Design review of a nanobody against an Acaryochloris ParB/Sulfiredoxin protein

The target is a ParB/Sulfiredoxin domain-containing protein from Acaryochloris.

Target sequence: MSIHRYDLQLTENLSISKIKIDQEIQVLSKSNDAVISEFAEAMRKGADFPPITVFYDGSEYWLADGFSRIKAKEANGDSYILAEVEFGSRHEAKLYAVVTNTNQKSN

Starting nanobody, numbered sequentially along the chain: QVQLVESGGGLVQPGGSLRLSCAASGFTSSEYVMSWVRQAPGEGFEWVSSILPDGEVEDGDSAKGRFTTSRDDAKNTLYLQMSNLQPEDTGVYYCATRKVSSDSGGSASWGQGTQVTVSS

Predicted structure:
């Protein structure tokens, strides 16, 4: 077994109330109302969505990717969302979000 | 292709010091973050520190004031200098690397870890 290529994914069904969004990246969370509505409807119909990405710094979970998906869960009145947990700082979550947004216009 | 091998763990008395190393290969990109993450027996993972591609170090609460993270670019090796170790620092210490940004699923690579035990 070759451990040097090991991918470790830590996913959990995380309470949405525990997820914080850095103020500097709040603008990423307010676009695409049509996308949020579409996602919310698809979720109600049982569509699978990839996990969101959060960074855990030992105290707080910082949202790094999946802004429309979390808002869609909230729109459906859900309390939990599937999240891939990375370990790092609020700053790292912000960098992740900013770089991801630069490479992708609709996330 | 990415390989991470941790070393330098061991048994140390409270108040003691250890220097952990993580030999890395398969990347030298300015796009990678390297991190120390630890897991105490029966606990979840705890972020210790990260070093960003530009050399900026981010410390978690457990590292501030006691641990120093550095990287030797010539050797592609990450270090964690730990001082004033306490029993609460006991655990397996992992080296992990990932790109600054990526979609989910397998962007992080982890080593097998090195055991640190702080006991009198």
């Amino acid at each position: 077994m070759s451990i040097h290529r090991y991918d470790l994914q830590l996913t959990e069904n995380l309470s949405i109330s525990k997820i914080k969004i850095d103020q500097e990246i709040q603008v990423l969370s307010k676009s695409n109302d049509a996308v949020i509505s579409e996602f919310a409807e698809a979720m109600r119909k049982g569509a699978d969505f990839p996990p969101i990405t959060v960074f855990y710094d030992g105290s707080e979970y910082w949202l790094a990717d999946g802004f429309s998906r979390i808002k869609a869960k909230e729109a459906n009145g859900d309390s939990y969302i599937l999240a891939e947990v990375e370990f790092g700082s609020r700053h790292e979550a912000k960098l992740y979000a900013v770089v991801t947004n630069t490479n992708q216009k609709s996330n | 292709q990415v390989q991470l091998v941790e070393s330098g763990g061991g048994l140390v008395q409270p108040g003691g010091s250890l220097r952990l190393s993580c030999a890395a290969s398969g990347f030298t990109s300015s796009e990678y973050v390297m991190s120390w993450v630890r897991q105490a027996p029966g606990e979840g993972f705890e972020w210790v520190s990260s070093i960003l591609p530009d050399g900026e170090v981010e410390d978690g609460d457990s590292a501030k004031g006691r641990f120093t993270t550095s990287r030797d670019d010539a050797k592609n090796t990450l270090y964690l200098q730990m001082s004033n170790l306490q029993p609460e620092d006991t655990g397996v210490y992992y080296c992990a690397t990932r790109k600054v940004s990526s979609d989910s699923g397998g962007s992080a690579s982890w080593g097998q870890g090195t055991q640190v035990t702080v006991s009198s």

All structures and binding outcomes here are computed, and none has been checked by experiment.

Trial 1 makes two swaps in the binder's CDR3, R98S and V100T. R98 lies against target F55 and forms a salt bridge with target E92, while V100 rests on target L95. Predicted binding is far weaker, and no reliable complex emerges. Losing a charge pair and making a hydrophobic contact more polar could both contribute. The starting design remains the current lead.

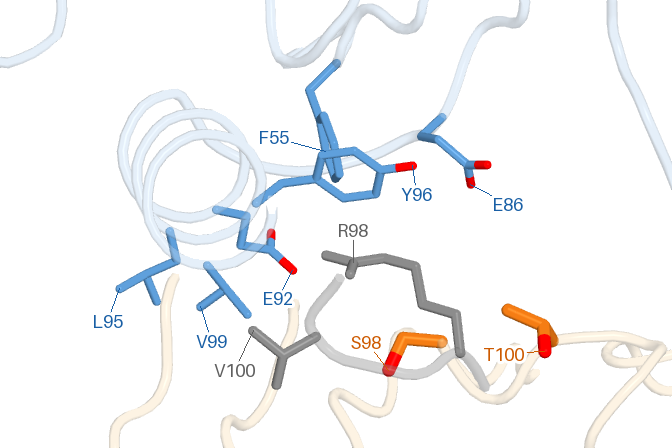
R98S and V100T are laid onto the earlier pose near target F55, E92 and L95, with old side chains gray, new ones orange and target residues blue. Throughout, dashed lines are the polar contacts of just the one model drawn; the description keeps to bonds found in a majority of the models.

Trial 2 tries D103S, at a CDR3 aspartate with no consistent target contact. The variant is predicted to bind much more weakly and cannot be placed with confidence. The contacts do not explain this, though the aspartate may help shape the loop.

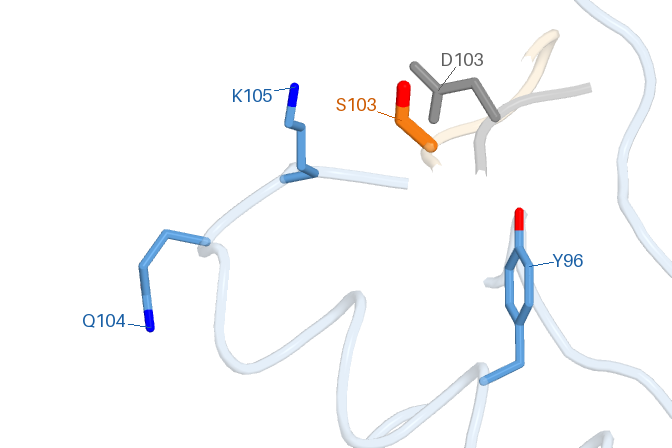
D103S is shown with target Y96, Q104 and K105.

Trial 3 pairs S104T with G105L in CDR3, where neither original residue steadily touches the target. Predicted binding is essentially unchanged, and the swaps are not kept. L105 settles against target Y96 and V99, and T104 grazes V99. Binder E58 gains a hydrogen bond to target H91 but sits near the like charge of target E92. Binder R98 gains contact with target E86 and loses its salt bridge to E92. These gains and losses may cancel.

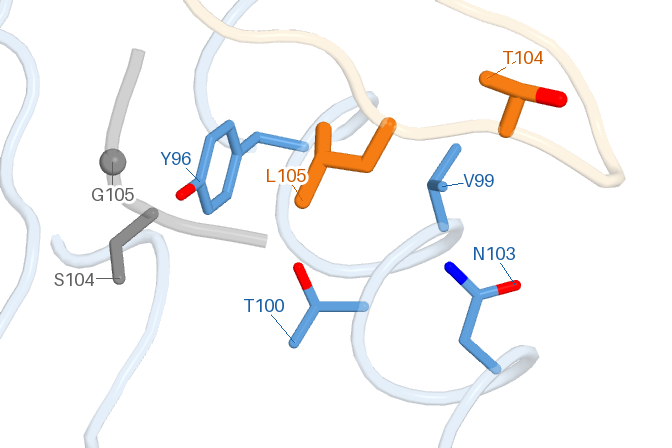
S104T and G105L appear near target Y96 and V99, with the old binder laid onto the new pose.

Trial 4 puts an aromatic ring in place of the noncontacting CDR3 aspartate, with D103Y. This is predicted to diminish binding sharply, leaving no dependable pose. Since a small and a large replacement fare alike, losing the aspartate probably matters more than the size of its substitute.

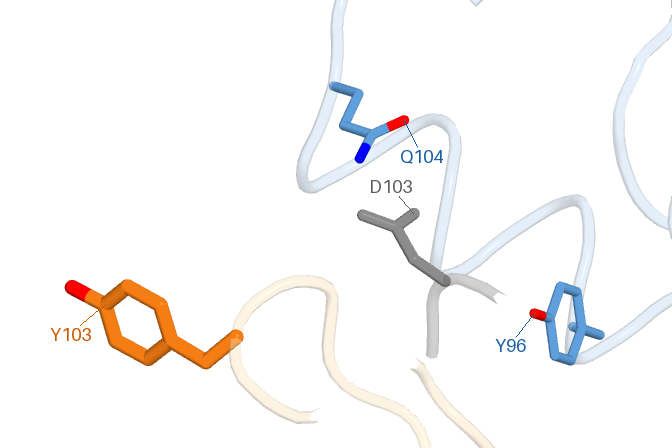
D103Y is laid onto the earlier pose beside target Y96 and Q104.

Trial 5 combines E58D in CDR2 with S107K in CDR3. E58 rests against target S89 and H91, and S107 only brushes target E86. The variant is predicted to bind more tightly and becomes the current lead, carrying both swaps forward. D58 keeps the glutamate's contacts and hydrogen bonds to both partners, while K107 lies against target Q9. Elsewhere, binder V33 meets target E92, and binder S102 touches and hydrogen bonds to target N103. The shorter acid may place its carboxylate better, but neither swap can be credited alone.

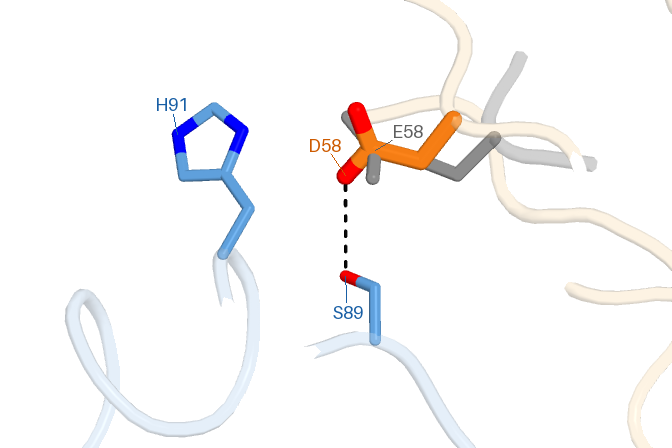
E58D is shown with target S89 and H91.

Trial 6 applies D103S to the new lead, in which D103 still has no steady partner on the target. Predicted binding is again far weaker, with no trustworthy pose. Whatever the aspartate provides, the two retained swaps apparently cannot replace it.

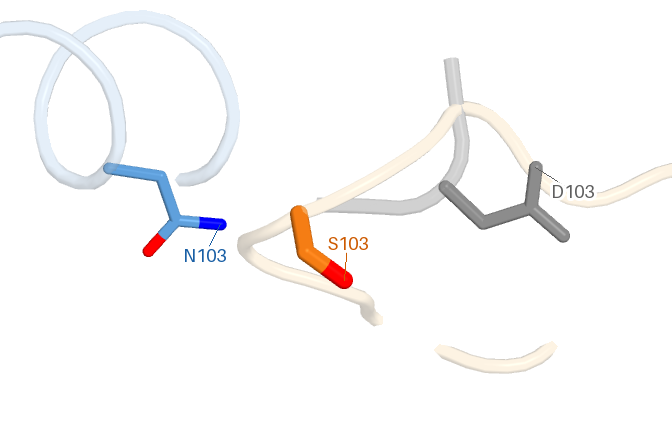
D103S is laid onto the earlier pose near target N103.

Trial 7 makes R98E and K107F in CDR3. In the current lead, R98 touches target F55 and forms its salt bridge with target E86, while K107 contacts target Q9. The pair is predicted to bind far more weakly, and the complex is uncertain. A glutamate facing target E86 and E92 would probably be repelled, although the lysine swap may also hurt.

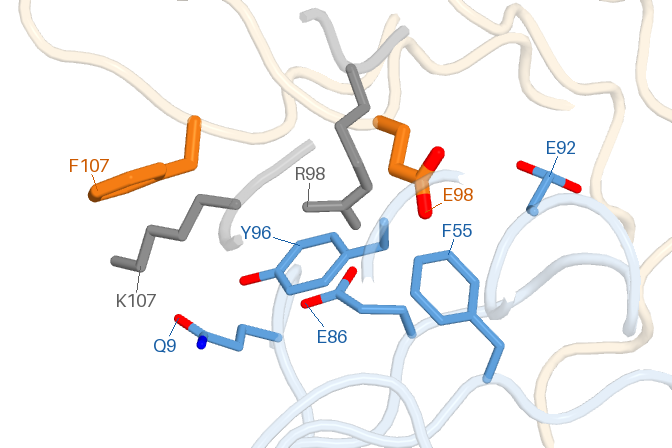
R98E and K107F are laid onto the earlier pose among target Q9, F55, E86 and E92.

Trial 8 introduces M34T in CDR1 and V57T in CDR2, replacing residues that make no regular target contact. Predicted binding is much weaker, and no convincing pose is found. Interface contacts offer no explanation. Position 34 usually points into a nanobody's core, so disturbed support for the loops is one possibility.

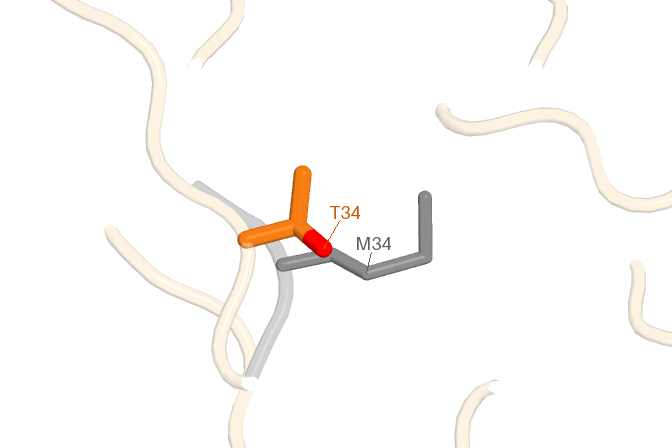
M34T is shown with no target residue close enough to draw.

Trial 9 tests S104I and G106V in CDR3. S104 has no steady target partner, and G106 lightly touches target E86 and Y96. The variant is predicted to bind more weakly. V106 now leans on Y96 and I104 skims it. The branched side chains may restrict the loop in a way that costs more than this contact repays.

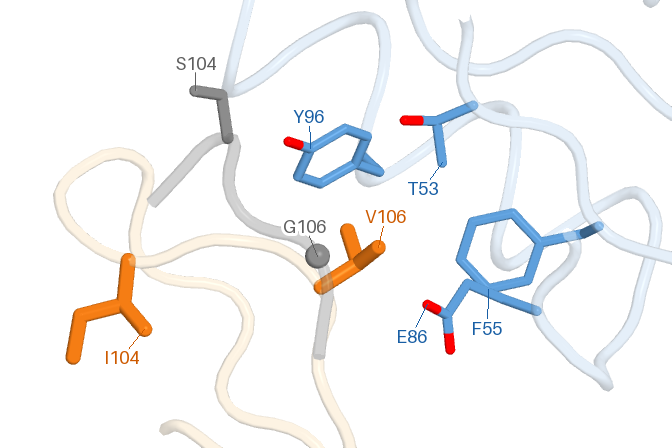
S104I and G106V are shown with target T53, F55, E86 and Y96.

Trial 10 makes K107F alone, replacing the CDR3 lysine that lies against target Q9. It is predicted to diminish binding greatly, and the binder has no reliable placement. This swap is therefore damaging even with R98 intact. A flexible, positive side chain probably suits the polar surroundings of target Q9 and E86 better than a hydrophobic ring.

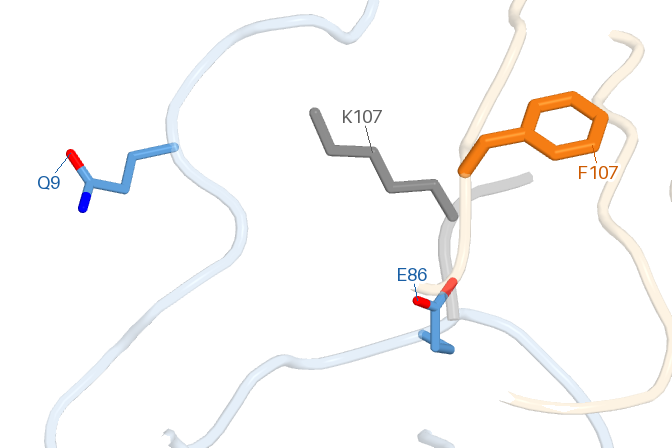
K107F appears beside target Q9 and E86.

Trial 11 couples R98A with S102T in CDR3. R98 engages target F55 and E86, and S102 hydrogen bonds to target N103. Predicted binding is far weaker, without a dependable complex. Alanine has neither the reach nor the charge of arginine, a likely cause, though the threonine's effect cannot be separated.

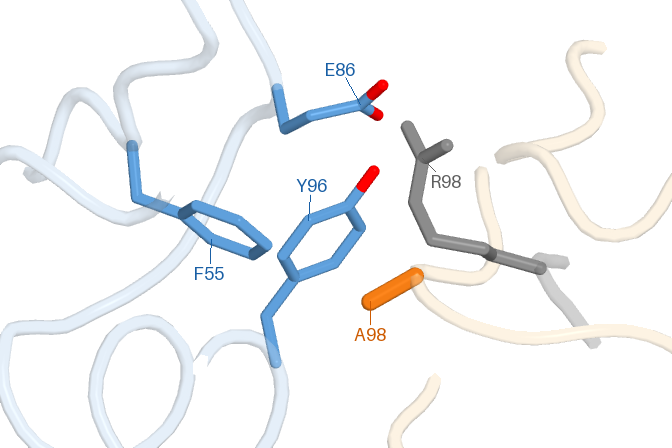
R98A is shown with target F55, E86 and Y96.

Trial 12 turns to CDR2 with S50L, at a serine that hydrogen bonds to target E92. The variant is predicted to bind much more weakly, and its pose is unresolved. Leucine cannot make that bond and may crowd the target's carboxylate with nonpolar bulk.

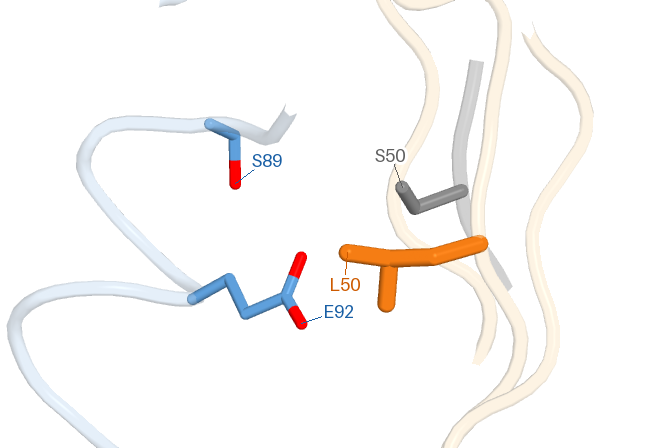
S50L appears beside target S89 and E92.

Trial 13 makes S35A in CDR1, where the serine just reaches target E92. Predicted binding is weaker. A35 has no consistent contact, binder V33 loses target E92, and binder S102 trades target N103 for a backbone hydrogen bond to target Y96. Binder S101 gains contact with target Y96 and V99. The lost hydroxyl may have helped seat the binder around E92, with effects reaching CDR3.

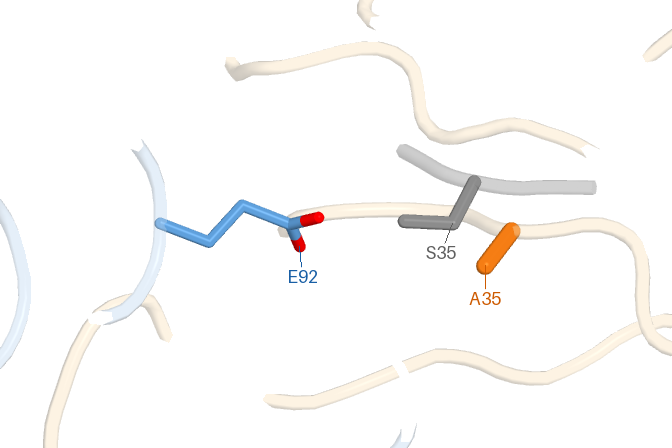
S35A is shown with target E92.

Trial 14 tests R98H alone, at the CDR3 arginine that contacts target F55 and pairs with target E86. The swap is predicted to diminish binding severely, and no credible pose results. Histidine is shorter and mostly uncharged at neutral pH, so it probably cannot sustain the salt bridge.

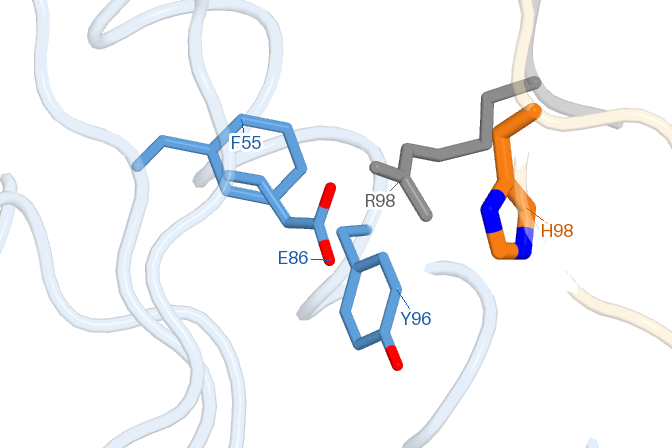
R98H is laid onto the earlier pose near target F55, E86 and Y96.

Trial 15 introduces V33R in CDR1, where valine rests against target E92. Predicted binding is far weaker, with no well-defined complex. Although arginine complements the glutamate's charge, it may be too large for the space that valine occupies.

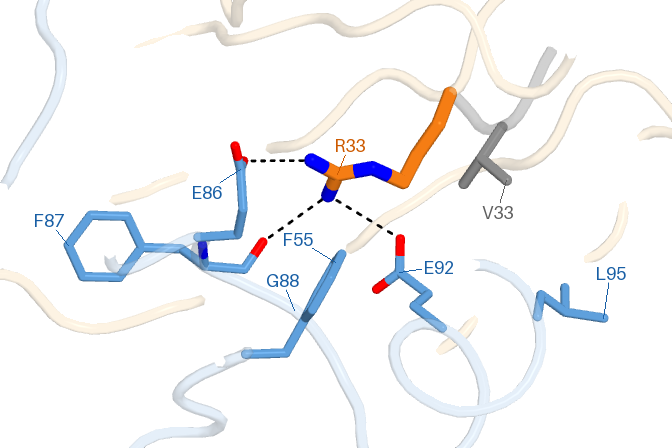
V33R is shown among target F55, E86, F87, E92 and L95.

Trial 16 combines R98V and S101L in CDR3. R98 contacts target F55 and E86, while S101 only grazes target V99. The variant is predicted to bind much more weakly and cannot be positioned reliably. The leucine's share is unknown, but the result fits a need for length and positive charge at position 98.

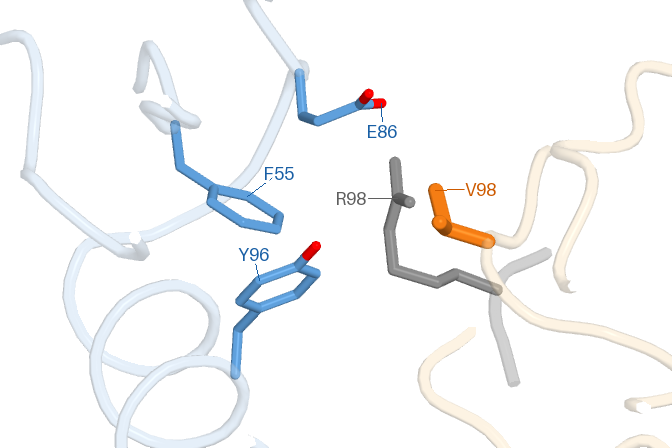
R98V is laid onto the earlier pose beside target F55, E86 and Y96.

Trial 17 makes L52F in CDR2, where the current lead's leucine touches target H91. The swap is predicted to boost binding greatly and is kept. F52 retains H91 and extends across target E92 and L95, while binder S50 loses its hydrogen bond to E92. The broad ring probably covers this helix face well enough to outweigh that loss. The bond thus seems dispensable, suggesting that S50L suffers mainly from bulk.

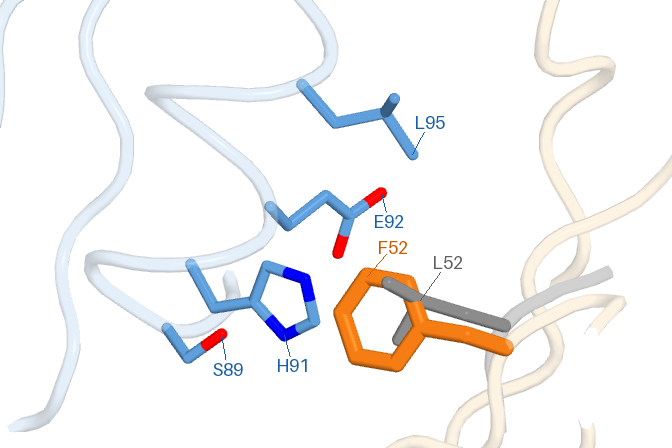
L52F is shown with target S89, H91, E92 and L95.

The best design overall carries L52F, E58D and S107K. It has a confidently modelled interface and is predicted to bind far more tightly than the starting nanobody.

Final sequence: QVQLVESGGGLVQPGGSLRLSCAASGFTSSEYVMSWVRQAPGEGFEWVSSIFPDGEVDDGDSAKGRFTTSRDDAKNTLYLQMSNLQPEDTGVYYCATRKVSSDSGGKASWGQGTQVTVSS

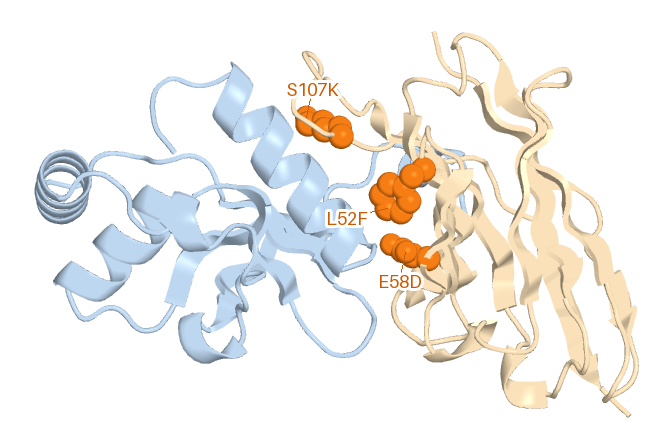
The whole final complex shows the target in pale blue and the binder in pale orange, with the L52F, E58D and S107K side chains as orange spheres.

The predictions favor a binder that covers both target F87 and the helix bearing H91, E92 and L95. Binder framework residues V37, F45, W47 and W110 surround F87, forming a hydrophobic patch that no trial alters. Against the helix, the favored binder has an aromatic ring at 52, with valines at 33 and 100 touching target E92 and L95 respectively. Position 98 appears to need arginine, which in the final model lies against target F55 and Y96 and forms salt bridges with both E86 and E92. A short acid at binder position 58, bonding to target S89 and H91, is favored together with a lysine at 107 beside target Q9.

The predictions argue against replacing binder R98, adding bulk at 33 or 50, removing the hydroxyl at 35, or putting phenylalanine at 107. They also favor keeping binder D103 and, less certainly, M34 and V57, despite their lack of steady target contacts. Extra hydrophobic side chains at binder positions 104 to 106 reach target Y96 but bring no predicted gain in the combinations tried.